Client: Which surface of the target does this binder cover?

Consultant: The target is a carrier domain-containing protein, and the binder, a nanobody, covers a largely hydrophobic patch of helices and loops edged with acidic residues. Structures and binding effects here are model predictions, so experiments might disagree.

Client: These are the starting sequences, numbered sequentially rather than by an antibody scheme.

Target: MNISQEVLRVVDEVLSLNGRSATFTRDTPLLGAIPELDSMAVVTLITTLEEQFGLVVDDDDIDGSTFATVGSLTDFVSSKLAT

Nanobody: QVQLVESGGGLVQPGGSLRLSCAASGFTSSFLFMAWFRQAPGKEREGVSWLSTGNGIATYVDSVKDRFTISRHNANNTVYLQMNMLKPEDTAIYYCAAIKIVRPLGPLQPYYYWGQGTQVTVSS

The first round makes Ser29Lys, Leu32Gly, Leu108Arg and Tyr112Phe in the nanobody. Leu32 rests on target Leu31 and Val42, Leu108 on target Val43 and Ile46; the others hardly touch. Does this improve affinity over the incumbent, our best design so far?

Consultant: No, predicted affinity is far poorer, with no reliable pose. Removing both leucines probably costs hydrophobic packing.

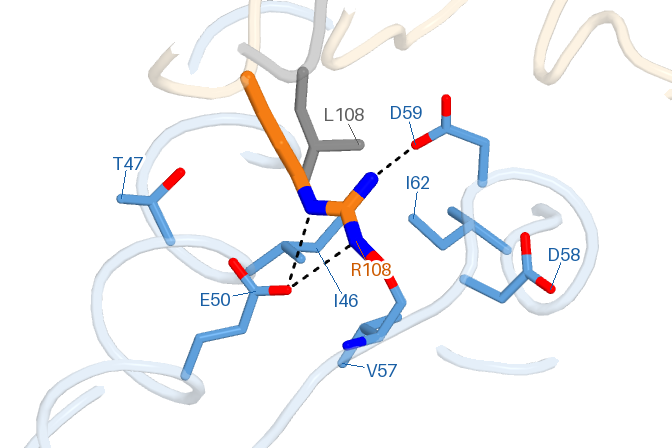
Leu108Arg near target Ile46 and Glu50, with old side chains gray, new ones orange and target residues blue. Here and below, any dashes link polar atoms that lie close in one sampled model; the text goes by what most predictions agree on, which may be fewer bonds.

Client: Leu32Arg, Phe33Ile and Ser52Pro change residues touching target Leu31, whose backbone Ser52 hydrogen-bonds. Tell me if they compromise binding.

Consultant: Yes, severely in the prediction, which finds no convincing placement. Proline lacks serine's hydroxyl, and arginine may suit this greasy spot poorly.

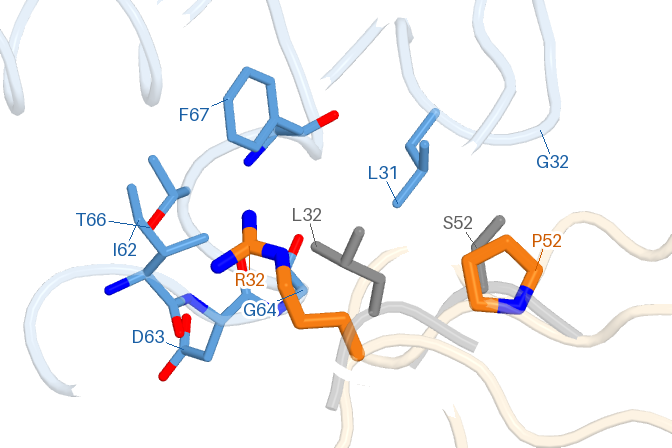
Leu32Arg and Ser52Pro, overlaid on the earlier pose, near target Leu31 and Phe67.

Client: Next are Thr53His, Val102Tyr and Pro110Asp. Thr53 grazes target Gly64, Val102 grazes target Asp59, and Pro110 lies against target Ser39, Met40 and Val43. Is this variant stronger?

Consultant: No, it is predicted equivalent, so the incumbent stays. Asp110 loses target Val43 but hydrogen-bonds to Ser39, while Tyr102 leans on target Asp59. Gains and losses may cancel.

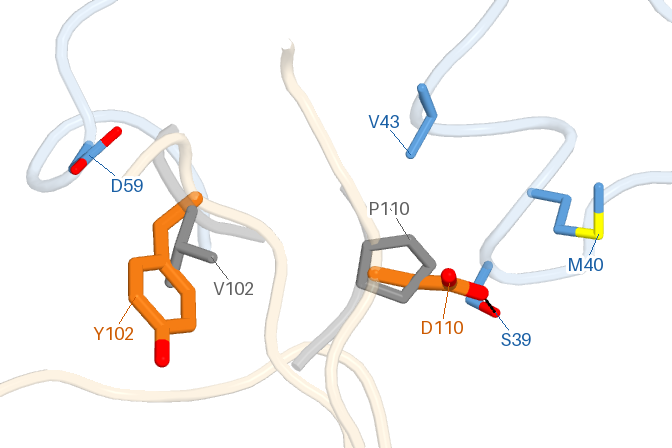
Pro110Asp and Val102Tyr beside target Ser39, Met40, Val43 and Asp59.

Client: Consider Ser29Arg, Leu32Val, Arg103Tyr and Tyr112Gly. Besides Leu32's packing, the main contacts are Arg103's salt bridge to target Glu50 and backbone hydrogen bond to Asp59. Would binding differ?

Consultant: Yes, it is modelled as far weaker, without a dependable pose. Tyrosine cannot keep the salt bridge, which plausibly contributes.

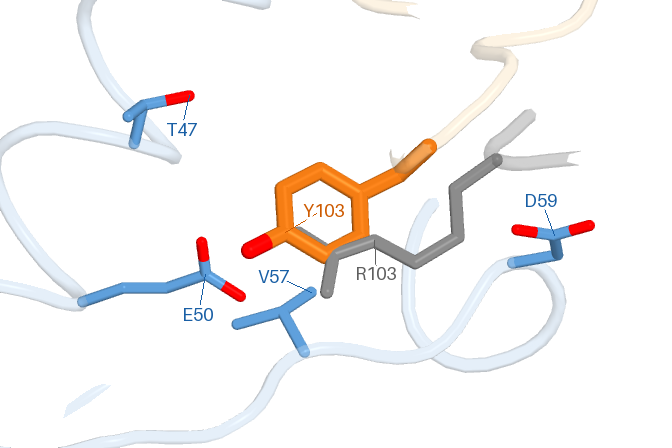
Arg103Tyr, overlaid on the earlier pose, near target Glu50 and Asp59.

Client: What are Thr53Ser, Gly54Ser and Gln109Asn likely to do? Thr53 and Gly54 skim target Gly64, and Gln109 skims target Val43.

Consultant: Likely diminish binding, by the prediction. Ser54 hydrogen-bonds to target Gly64's backbone and touches Ala68, but binder Asn55 stops packing against that alanine. A side chain at 54 may crowd its neighbour.

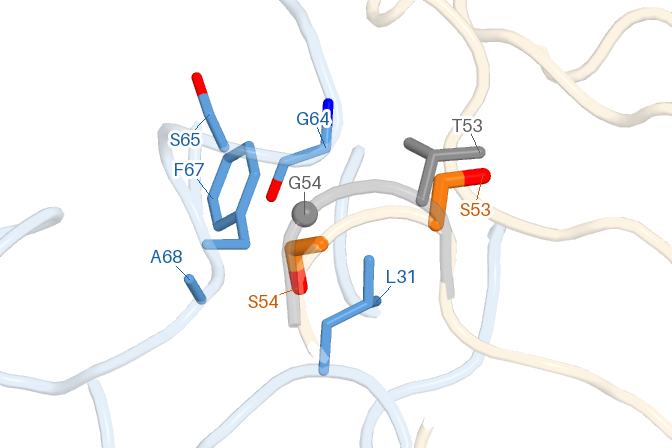
Gly54Ser and Thr53Ser near target Gly64 and Ala68.

Client: Do Phe31Lys, Ile57Ser and Leu108Lys improve affinity? Phe31's backbone bonds to target Gly64, Ile57 covers target Pro29, Gly32 and Ala33, and Leu108 meets the helix.

Consultant: No, computed affinity is far poorer and the placement uncertain. Polar replacements probably forfeit hydrophobic contact on both sides of the patch.

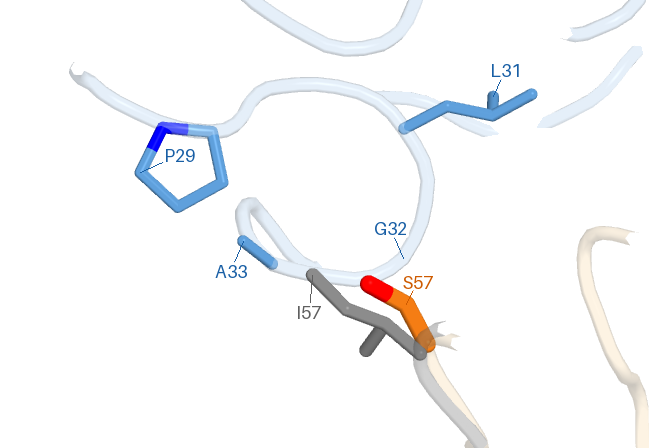
Ile57Ser, overlaid on the earlier pose, beside target Pro29, Gly32 and Ala33.

Client: Tell me if Phe33Asn, Gly54Val and Leu108Tyr compromise binding. Phe33 contacts target Leu31, Gly54 skims target Gly64, and Leu108 contacts target Val43 and Ile46.

Consultant: Yes, predicted binding falls sharply, with no trustworthy pose. Losing the ring at 33 or crowding 54 could suffice, so tyrosine cannot be judged separately.

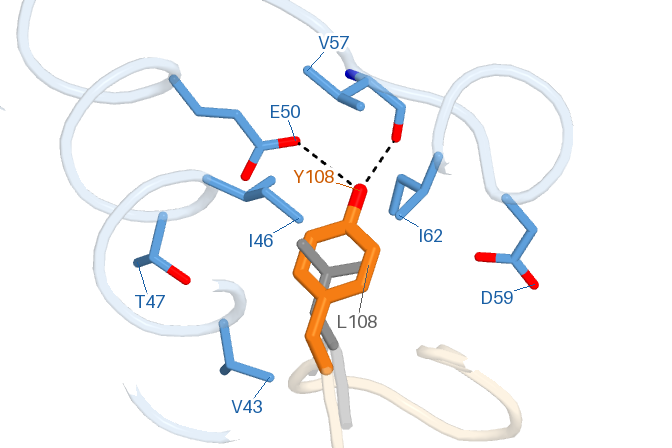
Leu108Tyr near target Val43, Ile46 and Glu50.

Client: Is the Ile57Val, Thr59Ser and Leu108Ile variant stronger? Ile57 and Thr59 share target Gly32, and Leu108 sits on the helix.

Consultant: No, it is predicted far weaker. Val57 loses target Pro29, Ser59 only brushes Gly32, and binder Ile101 loses target Val43, though Ile108 keeps leucine's partners. Small packing losses may add up.

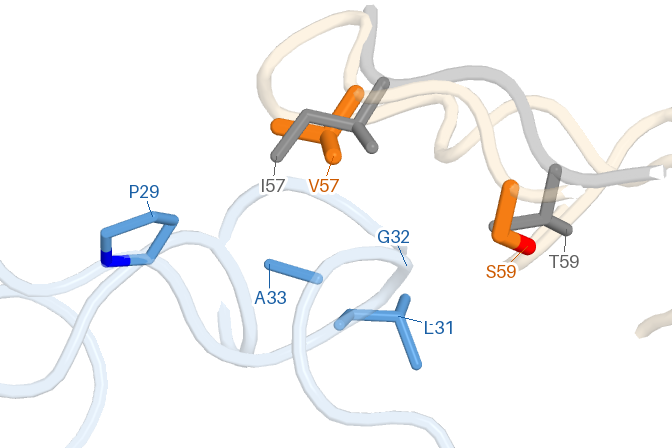
Ile57Val and Thr59Ser beside target Pro29, Gly32 and Ala33.

Client: Would Ser29Asp, Ser30Asp and Leu32Lys alter binding? Both serines brush target Asp63, while Leu32 meets target Leu31 and Val42.

Consultant: Yes, the modelled binding is much weaker, with no settled pose. The aspartates may repel target Asp63, and lysine puts charge against hydrophobic surface.

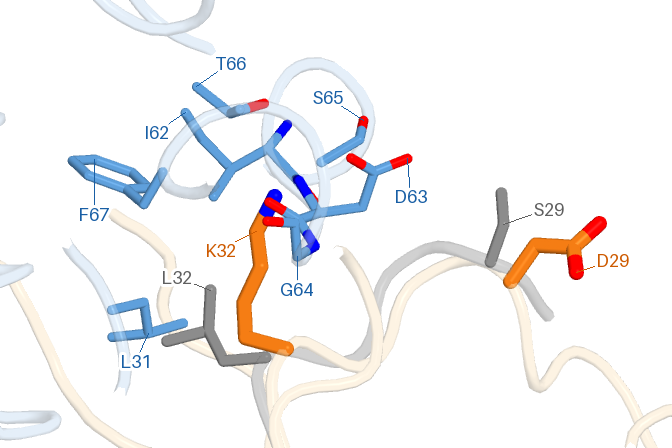
Leu32Lys and Ser29Asp, overlaid on the earlier pose, near target Leu31 and Asp63.

Client: What might Asn55Gln and Ile101Asn do? Asn55 hydrogen-bonds to the backbone of target Leu31 and Ala68; Ile101 nestles among target Val42, Val43 and Ile62.

Consultant: Likely diminish binding greatly, as no credible complex is predicted. Glutamine may overshoot those bonds, and asparagine is polar for such hydrophobic surroundings.

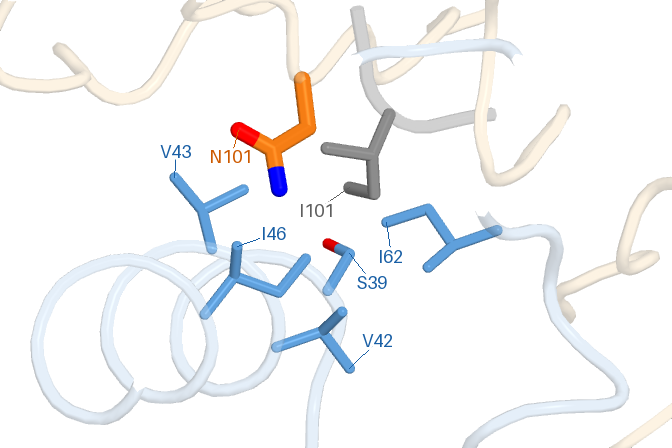
Ile101Asn among target Val42, Val43 and Ile62.

Client: Do Ser30Ile and Val102Ile improve affinity? Ser30 just reaches target Ile62 and Asp63, and Val102 target Asp59.

Consultant: No, predicted affinity is about equal, and the incumbent stays. Both isoleucines remain peripheral, which probably explains it.

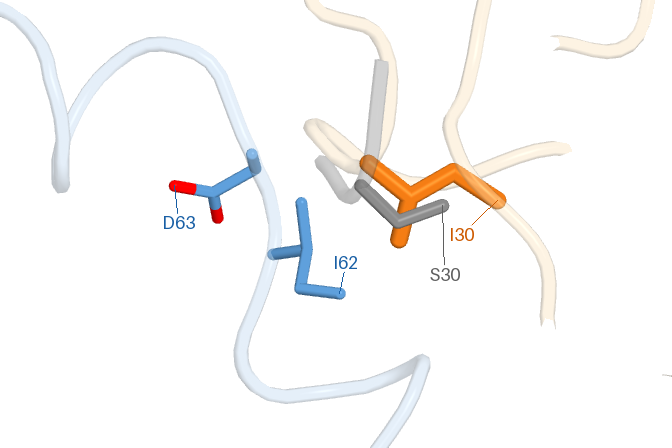
Ser30Ile beside target Ile62 and Asp63.

Client: Tell me if Ser29Thr, Ser52Asp and Thr59Ala compromise binding. Ser29 is marginal, Ser52 bonds to target Leu31's backbone, and Thr59 touches target Gly32.

Consultant: Yes, heavily in the prediction, leaving no reliable pose. Aspartate may bury a charge against target Leu31.

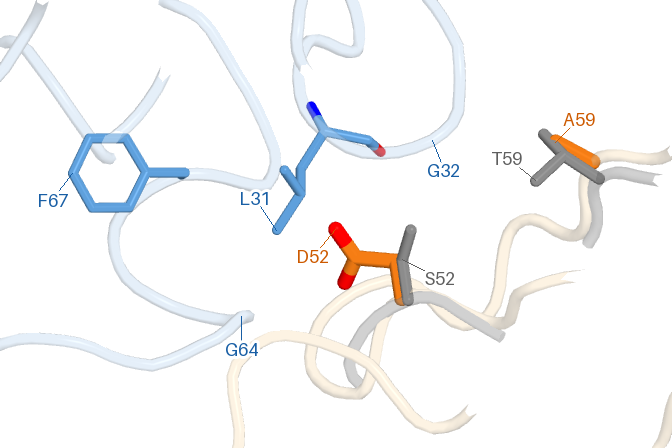
Ser52Asp and Thr59Ala near target Leu31 and Gly32.

Client: Is the Phe31Tyr, Phe33Trp and Thr53Val variant stronger? Phe31's backbone bonds to target Gly64, which Thr53 grazes, and Phe33 packs against target Leu31 alone.

Consultant: Yes, it is predicted stronger and becomes the incumbent. Trp33 spans target Leu31, Asp38, Ser39 and Val42, and the backbone bond to Gly64 passes from binder position 31 to Gly54. Binder Leu32 loses its packing and Ser52 its hydrogen bond. The broader ring plausibly outweighs that, though it isn't tested alone.

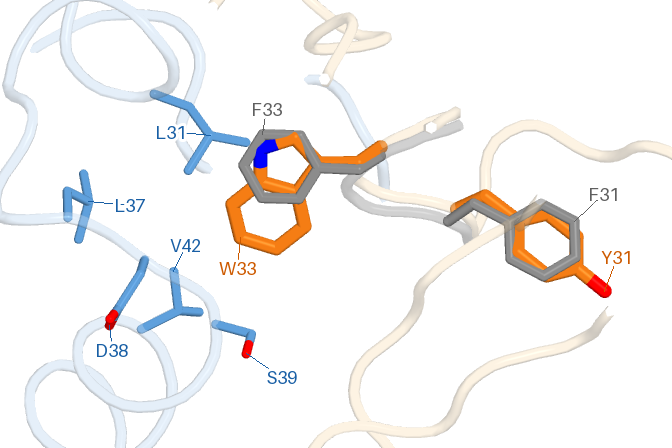
Phe33Trp and Phe31Tyr with target Leu31, Asp38, Ser39 and Val42.

Client: Would Tyr31Arg, Trp33Asp and Ile57Leu alter binding? Tyr31 grazes target Gly64, Trp33 has that broad footprint, and Ile57 covers target Pro29 and Gly32.

Consultant: Yes, computed binding is far weaker, with no clear placement. Aspartate probably leaves target Leu31 and Val42 uncovered and may repel Asp38.

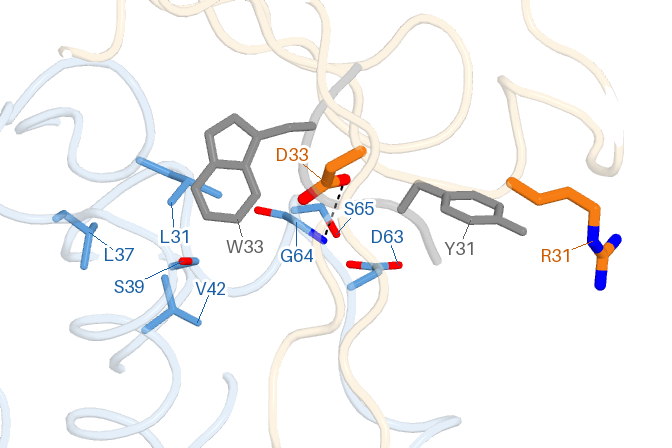
Trp33Asp and Tyr31Arg near target Leu31, Val42 and Gly64.

Client: What are Asn55Trp and Leu108Gly likely to do? Asn55 bonds to target Leu31 and Ala68, and Leu108 now touches only target Ile46.

Consultant: Likely diminish binding substantially, the prediction says. Trp55 lies on target Ala68 and Thr69 without asparagine's hydrogen bonds, Gly108 makes no lasting contact, and binder Gly54 loses its backbone bond. Both ends of the grip seem loosened.

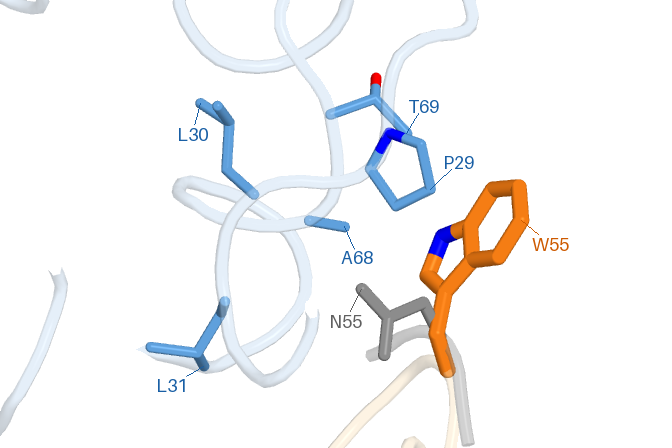
Asn55Trp near target Leu31, Ala68 and Thr69.

Client: Do Tyr31Trp, Gly54Ser, Ile57Met and Thr59Asp improve affinity? Tyr31 grazes target Gly64, Gly54 bonds to it, Ile57 covers target Pro29 and Gly32, and Thr59 brushes Gly32.

Consultant: No, predicted affinity is far poorer. Ser54 lacks the backbone bond, Met57 trades target Pro29 for Ala33, and binder Asn55 lets go of target Ala68. Again, serine at 54 may disturb its neighbour.

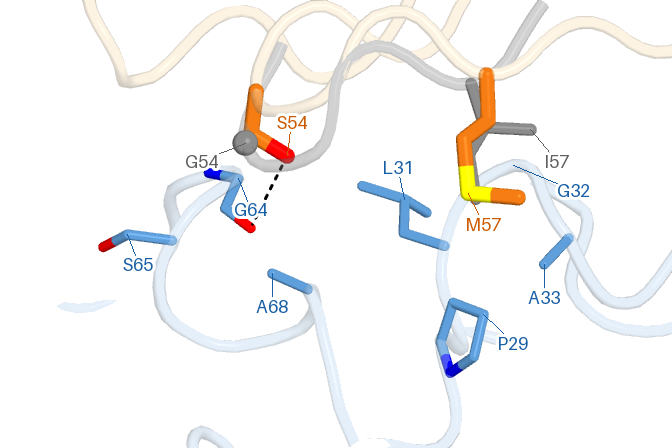
Ile57Met and Gly54Ser near target Pro29, Ala33, Gly64 and Ala68.

Client: Tell me if Pro107Arg and Leu108Phe compromise binding. Pro107 has no persistent contact, and Leu108 touches target Ile46.

Consultant: They don't; predicted binding strengthens, giving a new incumbent. Phe108 reaches target Val43, Ile46, Glu50, Val57 and Ile62, while Arg107 stays clear. The ring probably fills space that leucine leaves empty.

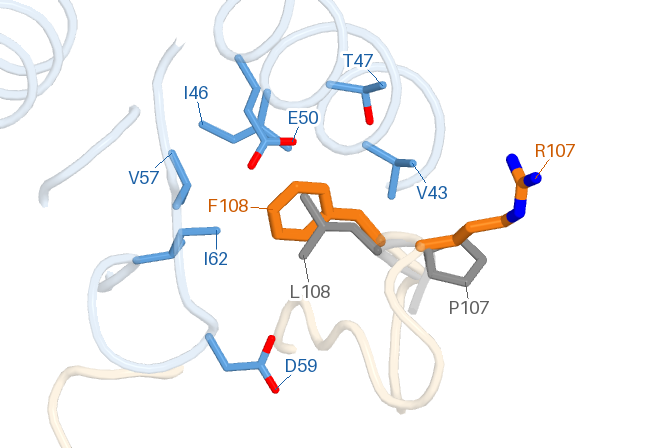
Leu108Phe and Pro107Arg with target Val43, Ile46, Val57 and Ile62.

Client: Is the Trp33Val, Asn55Arg, Ile101Tyr and Pro110Leu variant stronger? Trp33, Ile101 and Pro110 cover the target helix around Val42 and Val43, and Asn55 bonds to target backbone.

Consultant: No, it is predicted far weaker, with no dependable pose. Several well-fitted contacts change together, so the cause is unclear.

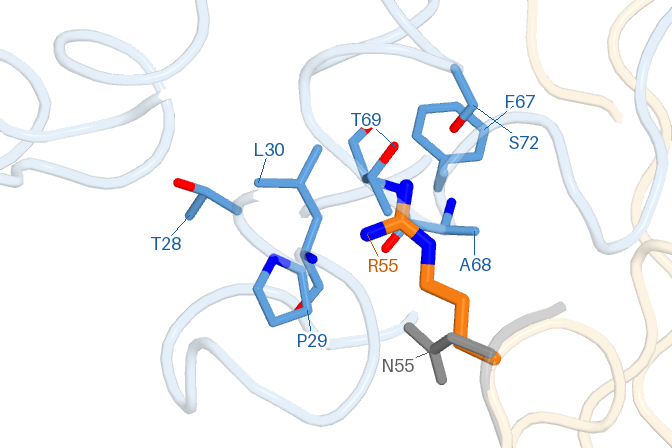
Asn55Arg, overlaid on the earlier pose, near target Pro29 and Ala68.

Client: Would Met34Leu, Arg103Lys, Leu105Arg and Phe108Trp alter binding? Met34 and Leu105 have no stable contacts, Arg103 engages target Glu50, Val57 and Asp59, and Phe108 sits between target Ile46 and Ile62.

Consultant: Yes, modelled binding is stronger, and this becomes the incumbent. Lys103 keeps the salt bridge and hydrogen bonds. Trp108 adds target Asp58 and Asp59 and hydrogen-bonds to Glu50, while binder Tyr112 gains a bond to target Ser39. Tryptophan's larger ring and NH donor plausibly suit this acid-rimmed hollow, though the credit cannot be separated.

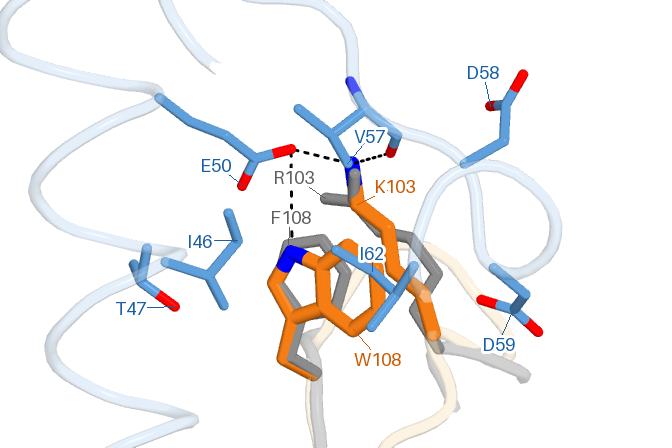
Phe108Trp and Arg103Lys near target Ile46, Glu50, Val57 and Asp59.

Client: Which design is best overall?

Consultant: That last one, predicted to bind far better than the start, with a confidently modelled interface. It carries Phe31Tyr, Phe33Trp, Met34Leu, Thr53Val, Arg103Lys, Leu105Arg, Pro107Arg and Leu108Trp.

Its sequence is: QVQLVESGGGLVQPGGSLRLSCAASGFTSSYLWLAWFRQAPGKEREGVSWLSVGNGIATYVDSVKDRFTISRHNANNTVYLQMNMLKPEDTAIYYCAAIKIVKPRGRWQPYYYWGQGTQVTVSS

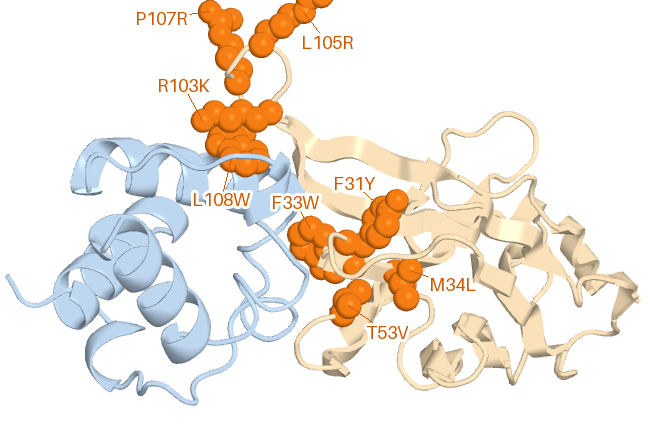
The final complex, with the target pale blue, the binder pale orange and side chains differing from the start as orange spheres.

Client: So what does this target want from a binder?

Consultant: The predictions favor large aromatics at two binder positions: Trp33 over target Leu31 and Val42, and Trp108 between target Ile46, Val57 and Ile62. They favor hydrophobic Ile101 against the helix, Ile57 on target Pro29, and a positive charge at 103 facing target Glu50. Gly54 and Asn55 supply hydrogen bonds to target backbone, with a small, neutral Ser52 alongside. Binder positions 30 and 102 appear tolerant.

They disfavor replacing Leu32, adding a side chain at 54, lengthening 55, shrinking 33 or 57, and putting charged or small polar residues on the hydrophobic patch. Since substitutions always come in groups here, each single-position preference remains an inference.